# Side-chain replacements in a nanobody against holo-[acyl-carrier-protein] synthase

The target is bacterial holo-[acyl-carrier-protein] synthase.

Target sequence: MIFGIGVDLVKIPRIAAALGRFGERFKNKVFTPQEIAYCDGNSQSANNYALRFAAKEAFSKALGVGLRRHGIRWRDVEVVPTSLGRPEVRVSGRAAELCETAEIKGMFVSLTDEGDFGIAVVVLER

Starting nanobody, numbered sequentially: QVQLQESGGGLVQAGGSLRLSCAASGNVSRLRLLGWYRQAPGKERELVASIITNIRTNYADSVKGRFTISRDNAKNTVYLQMNSLKPEDTAVYYCAASRAFTLNPSANYEEEYDYWGQGTQVTVSS

Backbone model:
């Protein structure tokens, strides 16, 4: 049964600007070390960062809470690549606690980008 | 820092039973993904069973119906009840844990586990 769906649209240049203005402080606040390593190892670094930012927002929308409310940190929600090319969501901290409380049994994510925009969709199943 | 200590291994005749325990100590809050792996001589280490809080359990096909994973959150301990043991179950059994989890696909990759025990030998004689 679908518990919630979240969608987030992001302007890639906005994320690129934040990366340029705030550097490592922004990276370390929002992204896990594994996400940083993945994004920095890719020629489309800004696109990959933007998609992960959108995924974290989409996750919070799917759960029905804001990231800043209820103590969810940006890094509690991690996008993990798989060998099949489909991304997965990995949760820890407060995000994991809320999933446990809501009895979430499935977490799905899809990412795409075109031009200056990235989109993330998260579906949570109960 | 989390330390995992396995116990309960030993020598048992085929058809017998053993119960493995894995006690977690140190900073043990929020260990959410717990698993048992095994490695027979000359073989790759393989998943035996995993448990994500009270959300999901998973078993290798070779042990389904014979082995049961469970946890005691008050004692920070995970168990593996092994019944109807076969000589093919002979291996070093490792406990593993993480504070994070995925739910799609089945989260059974070694890379998801942050902490590993030293292993306990199980030997099943014919």
């Amino acid at each position: 049964m679908i518990f919630g769906i979240g969608v987030d649209l992001v302007k890639i240049p906005r994320i690129a600007a934040a990366l340029g203005r705030f550097g490592e402080r922004f990276k370390n606040k929002v992204f896990t070390p594994q996400e940083i390593a993945y994004c920095d190892g890719n020629s489309q670094s800004a696109n990959n960062y933007a998609l992960r930012f959108a995924a974290k927002e989409a996750f919070s929308k799917a759960l029905g809470v804001g990231l800043r409310r209820h103590g969810i940190r940006w890094r509690d929600v991690e996008v993990v690549p798989t060998s099949l090319g489909r991304p997965e969501v990995r949760v820890s901290g407060r995000a994991a606690e809320l999933c446990e409380t809501a009895e979430i049994k499935g977490m799905f994510v899809s990412l795409t980008d075109e031009g200056d925009f990235g989109i993330a969709v998260v579906v949570l199943e109960r | 820092q989390v330390q995992l200590q396995e116990s309960g291994g030993g020598l048992v005749q085929a058809g017998g039973s053993l119960r493995l325990s894995c006690a977690a100590s140190g900073n043990v809050s929020r260990l959410r993904l717990l698993g048992w792996y095994r490695q027979a001589p000359g073989k790759e280490r393989e998943l035996v069973a995993s448990i994500i809080t009270n959300i999901r359990t998973n078993y290798a096909d070779s042990v389904k119906g014979r082995f049961t994973i469970s946890r005691d959150n008050a004692k920070n301990t995970v168990y593996l009840q092994m019944n109807s043991l076969k000589p093919e179950d002979t291996a070093v059994y490792y406990c593993a844990a993480s504070r994070a989890f995925t739910l799609n696909p089945s989260a059974n990759y070694e890379e998801e586990y942050d902490y590993w025990g030293q292993g306990t030998q199980v030997t099943v004689s014919s």

All structures and binding changes described here are computed predictions, not experimental observations.

## 1. Leu103Val

With Leu103Val in its CDR3 loop, the binder is predicted to bind more weakly than the starting design, which remains the baseline. Leu103 lies against the target stretch from Ile104 to Met107, whereas the candidate cannot be placed reliably. The shorter valine may not reach that surface.

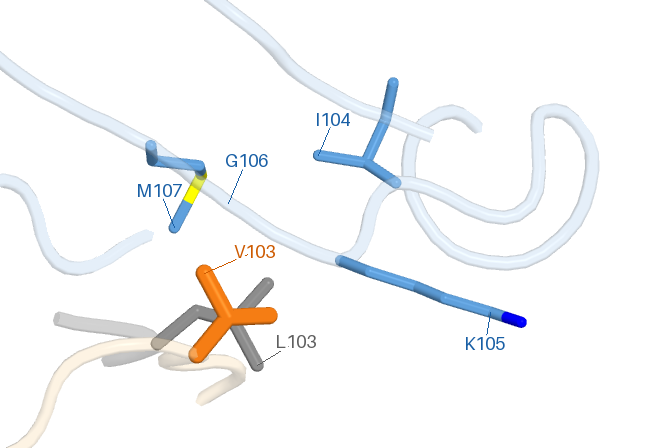
Leu103Val beside target Ile104 to Met107, with the old side chain gray, the new one orange and target residues blue. Here and below, any dashes link polar atoms that lie close in one sampled model; the text goes by what most predictions agree on, which may be fewer bonds.

## 2. Thr102Asp and Pro105Lys

Thr102Asp and Pro105Lys together give much weaker predicted binding. The original CDR3 residues cover a target strand, Thr102 at Val89 and Arg90, and Pro105 at Glu88. Although the new charges look complementary, no dependable binding mode emerges, perhaps because loop shape matters more.

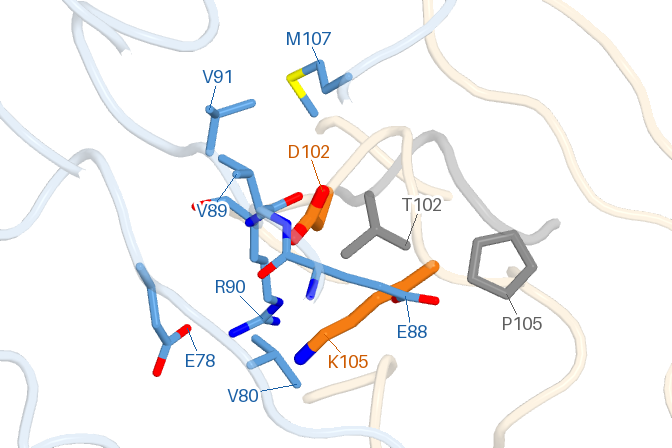
Thr102Asp and Pro105Lys overlaid on the baseline pose, near target Glu88, Val89 and Arg90.

## 3. Phe101Ile and Leu103Glu

The candidate carrying Phe101Ile and Leu103Glu is predicted to bind much more weakly. Binder Phe101 forms a backbone-to-backbone hydrogen bond with target Val91 and nestles among Val91, Ala96 and Met107. The candidate's placement is uncertain; removing the ring and adding a charge probably suit this largely nonpolar patch poorly.

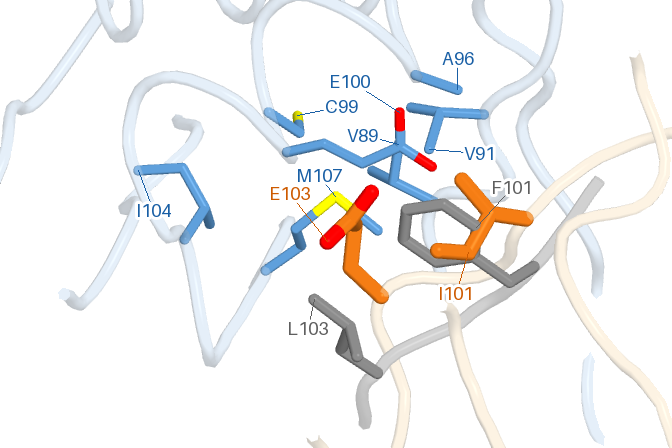
Phe101Ile and Leu103Glu overlaid on the baseline pose, near target Val91, Ala96 and Met107.

## 4. Phe101Tyr and Leu103Val

Pairing Phe101Tyr with Leu103Val greatly weakens predicted binding. The model no longer settles these residues on the target patch around Val91 and Met107. The loss exceeds that from valine alone, suggesting that the tyrosine hydroxyl adds a cost in this setting.

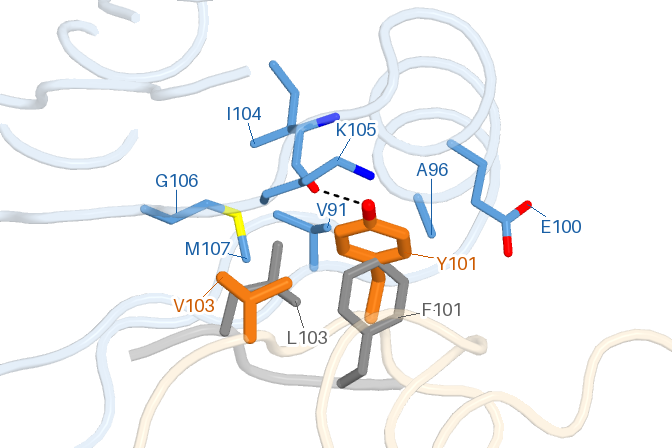
Phe101Tyr and Leu103Val with target Val91, Ala96 and Ile104 to Met107.

## 5. Ala100Leu

Ala100Leu is predicted to make the nanobody bind much more weakly. Its CDR3 alanine rests against target Arg90 and Ser92, and the leucine version finds no convincing fit. Leucine's shape may be hard to accommodate against this strand.

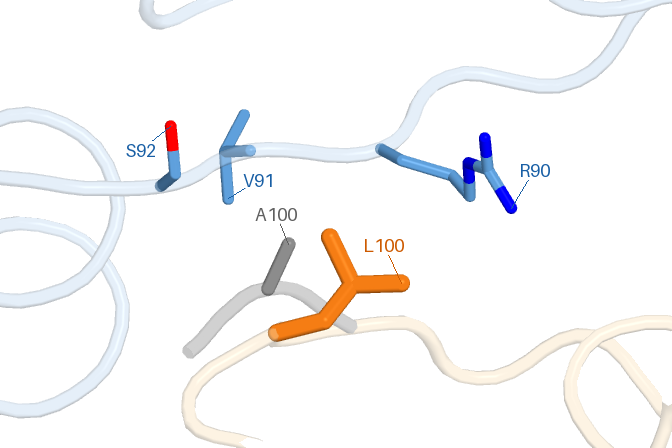
Ala100Leu beside target Arg90, Val91 and Ser92.

## 6. Phe101Tyr and Leu103Phe

With Phe101Tyr and Leu103Phe, predicted binding is about unchanged, and the baseline stays. Tyr101 keeps the backbone bond and packing with target Val91 but loses Ala96 and Met107. Phe103 retains leucine's contacts and also reaches target Val91 and Cys99. In CDR2, Asn54 gains a backbone hydrogen bond to target Lys105, while Thr53 and Ile55 leave target Glu100.

Only position 103 differs from candidate 4, so the larger ring plausibly makes up for the packing that tyrosine gives up.

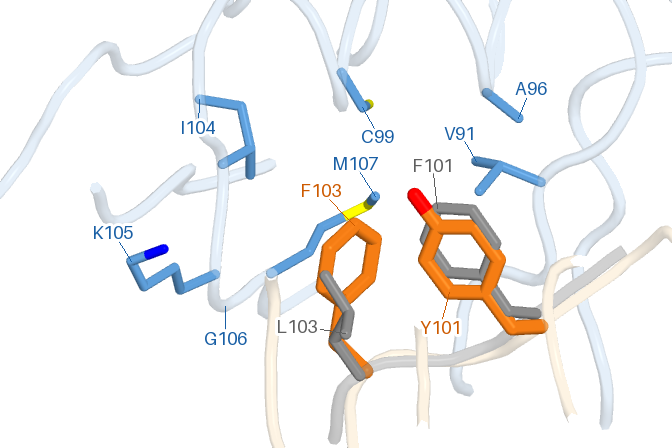
Phe101Tyr and Leu103Phe with target Val91, Ala96, Cys99 and Met107.

## 7. Ser98Glu and Leu103Ile

Much weaker binding is predicted for Ser98Glu with Leu103Ile. In the baseline, CDR3 Ser98 hydrogen-bonds to target Arg90, and Leu103 covers target Ile104 to Met107. The candidate has no trustworthy pose, so either glutamate's length and charge or isoleucine's branching near the backbone could be responsible.

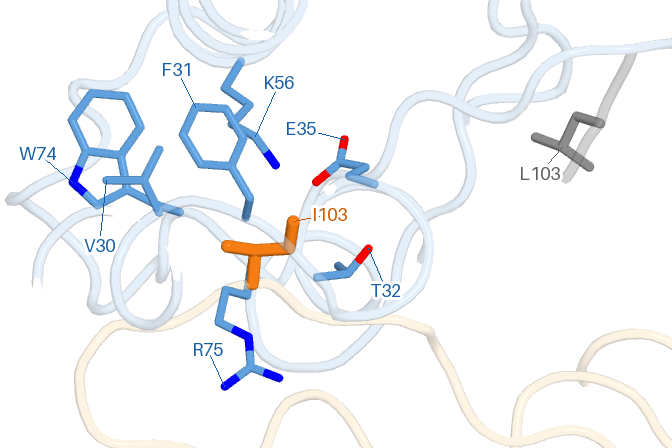
Leu103Ile overlaid on the baseline pose, with target Val30, Phe31, Trp74 and Arg75 among the residues drawn.

## 8. Thr102Tyr

The Thr102Tyr candidate is predicted to bind more weakly. The compact threonine fits against target Val89 and Arg90, but the complex with tyrosine is poorly defined. A bulky ring may crowd the strand.

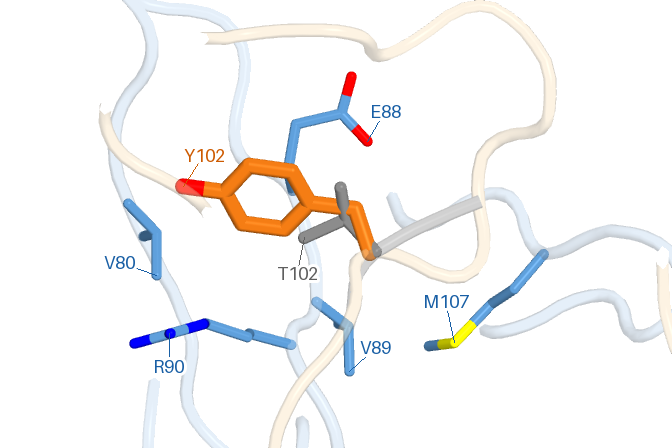
Thr102Tyr near target Glu88, Val89 and Arg90.

## 9. Ser98Asp and Asn104Gln

Combining Ser98Asp and Asn104Gln sharply reduces predicted affinity. The serine bonds to target Arg90 and the asparagine touches target Phe108; their replacements cannot be located with confidence. As in candidate 7, an acid near Arg90 brings no evident benefit, though neither candidate tests it alone.

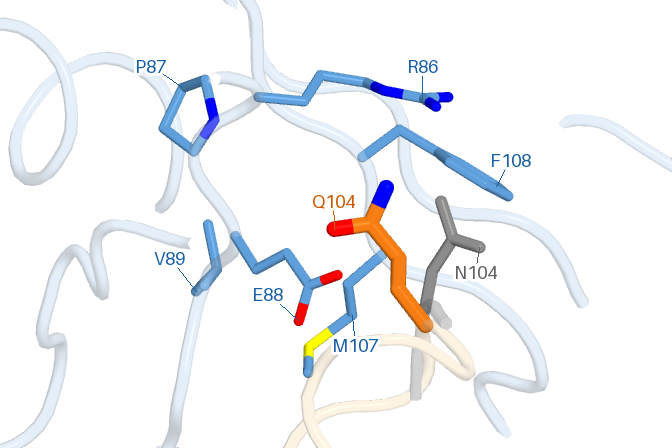
Asn104Gln near target Glu88, Met107 and Phe108.

## 10. Arg99Ser

The Arg99Ser candidate is predicted to bind more tightly and becomes the baseline. Either residue at this CDR3 position only grazes target Val91 and Ser92, and binder Arg30 loses its salt bridge to target Glu97. The contacts do not explain the gain.

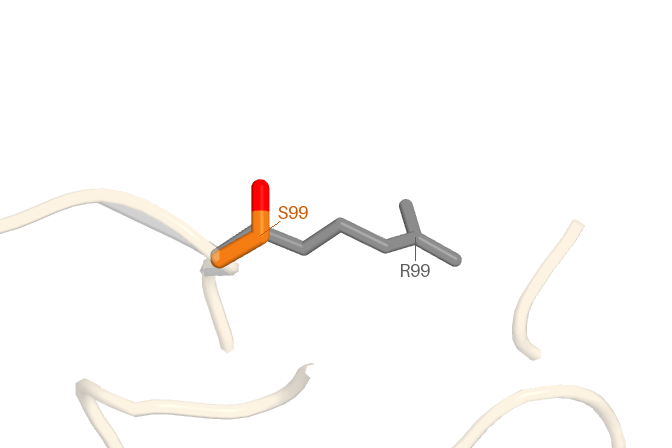
Arg99Ser, with no target residue near enough to draw.

## 11. Arg32Ile and Ile55Glu

Adding Arg32Ile and Ile55Glu yields a candidate expected to bind much more weakly. Arg32 in CDR1 forms salt bridges with Glu97 and Glu100 on a target helix, while Ile55 in CDR2 leans on target Glu100 and Lys105. No clear pose survives, plausibly because a positive charge is removed and a negative one added beside this acidic helix.

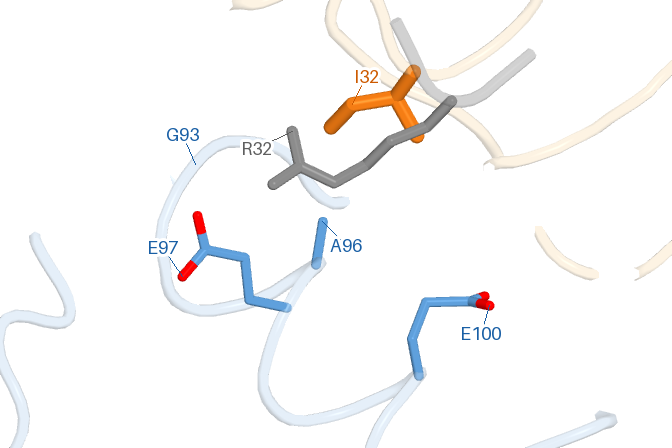
Arg32Ile with target Ala96, Glu97 and Glu100.

## 12. Thr53Ser and Asn104Gly

With Thr53Ser and Asn104Gly, the nanobody is predicted to bind much more tightly, and both replacements are carried forward. Ser53 in CDR2 keeps threonine's packing against target Glu100 and adds a hydrogen bond, although binder Ile55 loses that contact. Asn104, which in the current baseline bonds to target Glu88, gives way to a glycine that scarcely meets it.

Binder Ser106 now makes a backbone hydrogen bond to Glu88, and binder Glu112 moves away from that like charge and forms a salt bridge with target Arg90. Binder Arg30 regains target Glu97. Glycine may let CDR3 settle more favorably, but the two replacements' contributions cannot be separated.

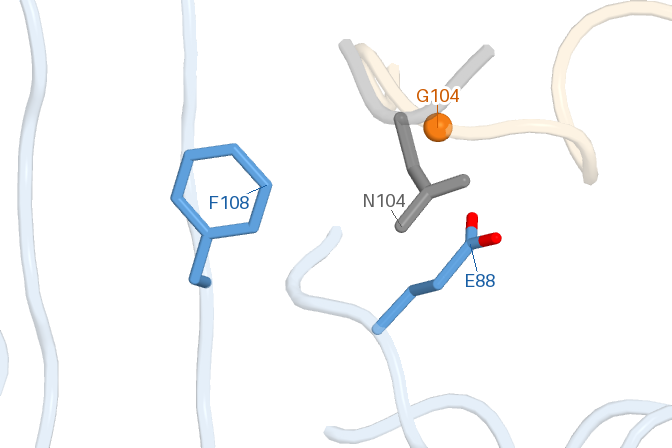
Asn104Gly with target Glu88 and Phe108.

## 13. Ala100Ile and Glu112Thr

Tighter binding is predicted for Ala100Ile with Glu112Thr, making this the new baseline. Ile100 stays against target Arg90 but leaves Ser92, and Thr112 hydrogen-bonds to Arg90 in place of the salt bridge. Binder Phe101 extends to target Cys99 and Glu100, and Pro105 reaches target Thr82.

This added packing may outweigh the loss of the Arg32 bridge to target Glu97, Ser53 packing on target Glu100 and the Ser98 bond to target Arg90. The contrast with Ala100Leu could reflect either side-chain shape or the changed surroundings.

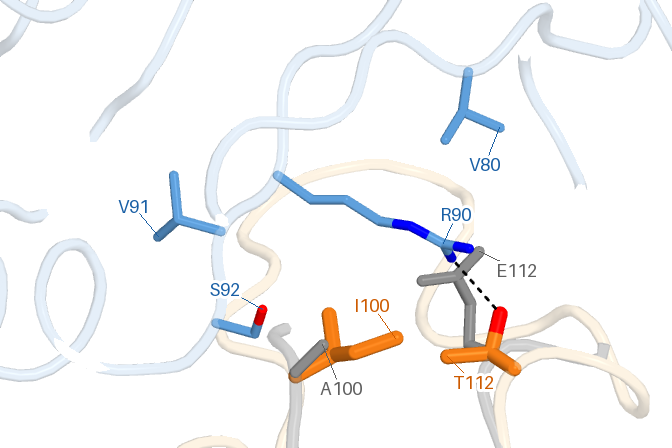
Ala100Ile and Glu112Thr with target Val80, Arg90, Val91 and Ser92.

## 14. Arg30Lys and Ser106Pro

Arg30Lys plus Ser106Pro gives a candidate predicted to bind much more weakly. In CDR1, Lys30 bridges to target Glu97, whereas Arg30 has no persistent contact in this baseline. Pro106, however, forfeits serine's hydrogen bonds to target Glu88 and Arg90, and neighboring Pro105 leaves target Thr82. Proline lacks both a hydroxyl and a backbone NH, a plausible cause that is not tested alone.

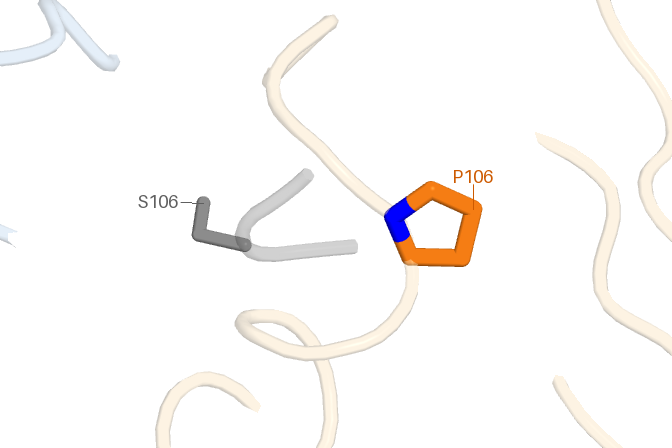
Ser106Pro with the earlier binder overlaid on the new pose and no target residue near enough to draw.

## 15. Gly104Tyr and Tyr109Val

Predicted binding falls steeply with Gly104Tyr and Tyr109Val. In the baseline CDR3, Gly104 only brushes target Glu88, and Tyr109 hydrogen-bonds to the backbone of target Ser83. The candidate cannot be positioned reliably. Bulk at 104 may distort the loop, and valine has no hydroxyl to offer Ser83.

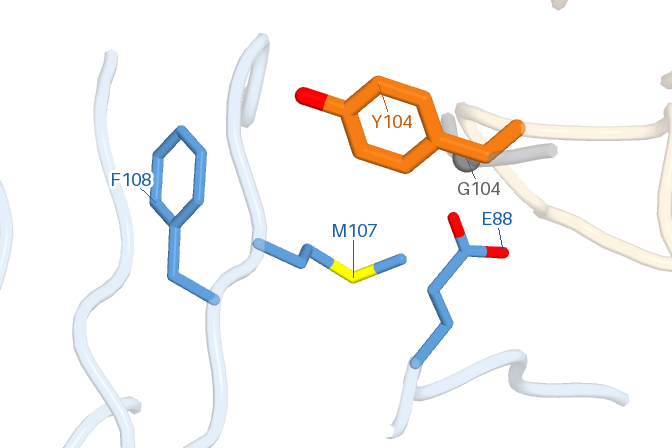
Gly104Tyr near target Glu88, Met107 and Phe108.

## 16. Ser53Asp and Thr102Ser

The candidate with Ser53Asp and Thr102Ser is predicted to bind more weakly. Asp53 loses the hydrogen bond to target Glu100, probably through charge repulsion. Ser102 preserves threonine's contacts with target Glu88 and Arg90, and binder Gly104 gains a backbone bond to Glu88. Nearby packing thins, however, as Phe101 loses target Ala96 and Glu100, and Leu103 loses target Ile104.

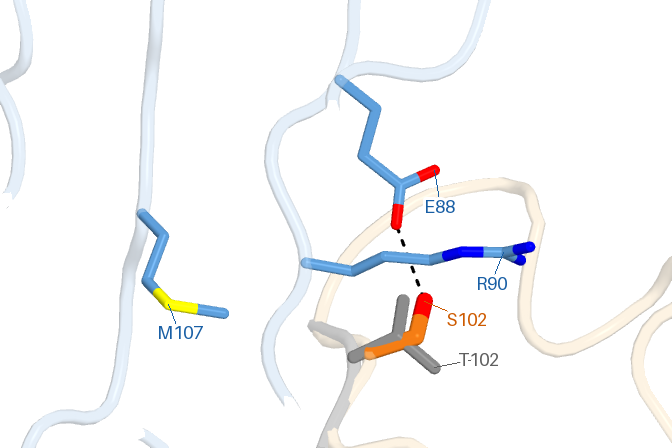
Thr102Ser with target Glu88, Arg90 and Met107.

## 17. Phe101Val

Phe101Val alone makes predicted binding much weaker. Valine keeps the backbone bond to target Val91 and still touches Val91 and Ala96, but falls short of Cys99, Glu100 and Met107. Binder Pro105 and Ser106 also lose packing against target Glu88 and Arg90, respectively. The backbone bond appears insufficient without a large side chain filling the patch.

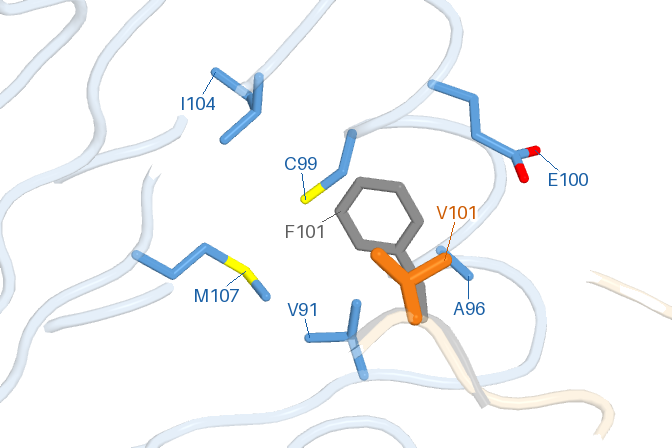
Phe101Val among target Val91, Ala96, Cys99, Glu100 and Met107.

## Final design and target preferences

The best design is candidate 13, which carries Thr53Ser, Arg99Ser, Ala100Ile, Asn104Gly and Glu112Thr. It has a confidently modelled interface and is predicted to bind much more tightly than the start.

Final sequence: QVQLQESGGGLVQAGGSLRLSCAASGNVSRLRLLGWYRQAPGKERELVASIISNIRTNYADSVKGRFTISRDNAKNTVYLQMNSLKPEDTAVYYCAASSIFTLGPSANYEETYDYWGQGTQVTVSS

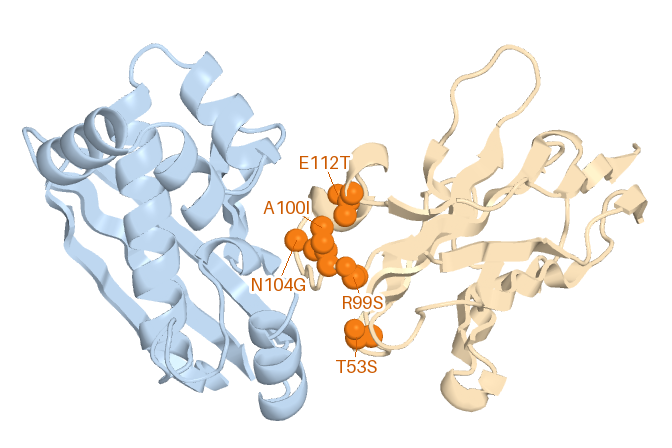
The final complex, with the target pale blue, the binder pale orange and the replaced side chains as orange spheres.

The predictions favor a CDR3 anchored by large nonpolar side chains. Phe101 pairs with the backbone of target Val91 and fills the adjoining patch, while Leu103 covers target Ile104 to Met107. Phenylalanine at 103 is tolerated alongside Tyr101.

Around target Glu88 and Arg90, the favored design uses neutral hydrogen-bonding residues (Thr102, Ser106 and Thr112), supported by packing from Ile100 and Pro105 and by glycine at 104. Binder Tyr109 and Arg56 bond to the target backbone at Ser83 and Lys105, respectively. The acidic helix around target Glu100 suits the positive Arg32 and the small, polar Ser53.

The predictions argue against valine at binder position 101 or 103 and, in the starting design, leucine at 100 or tyrosine at 102. Paired replacements also warn, less conclusively, against acids at 53, 55, 98, 102 or 103, bulk at 104 and proline at 106.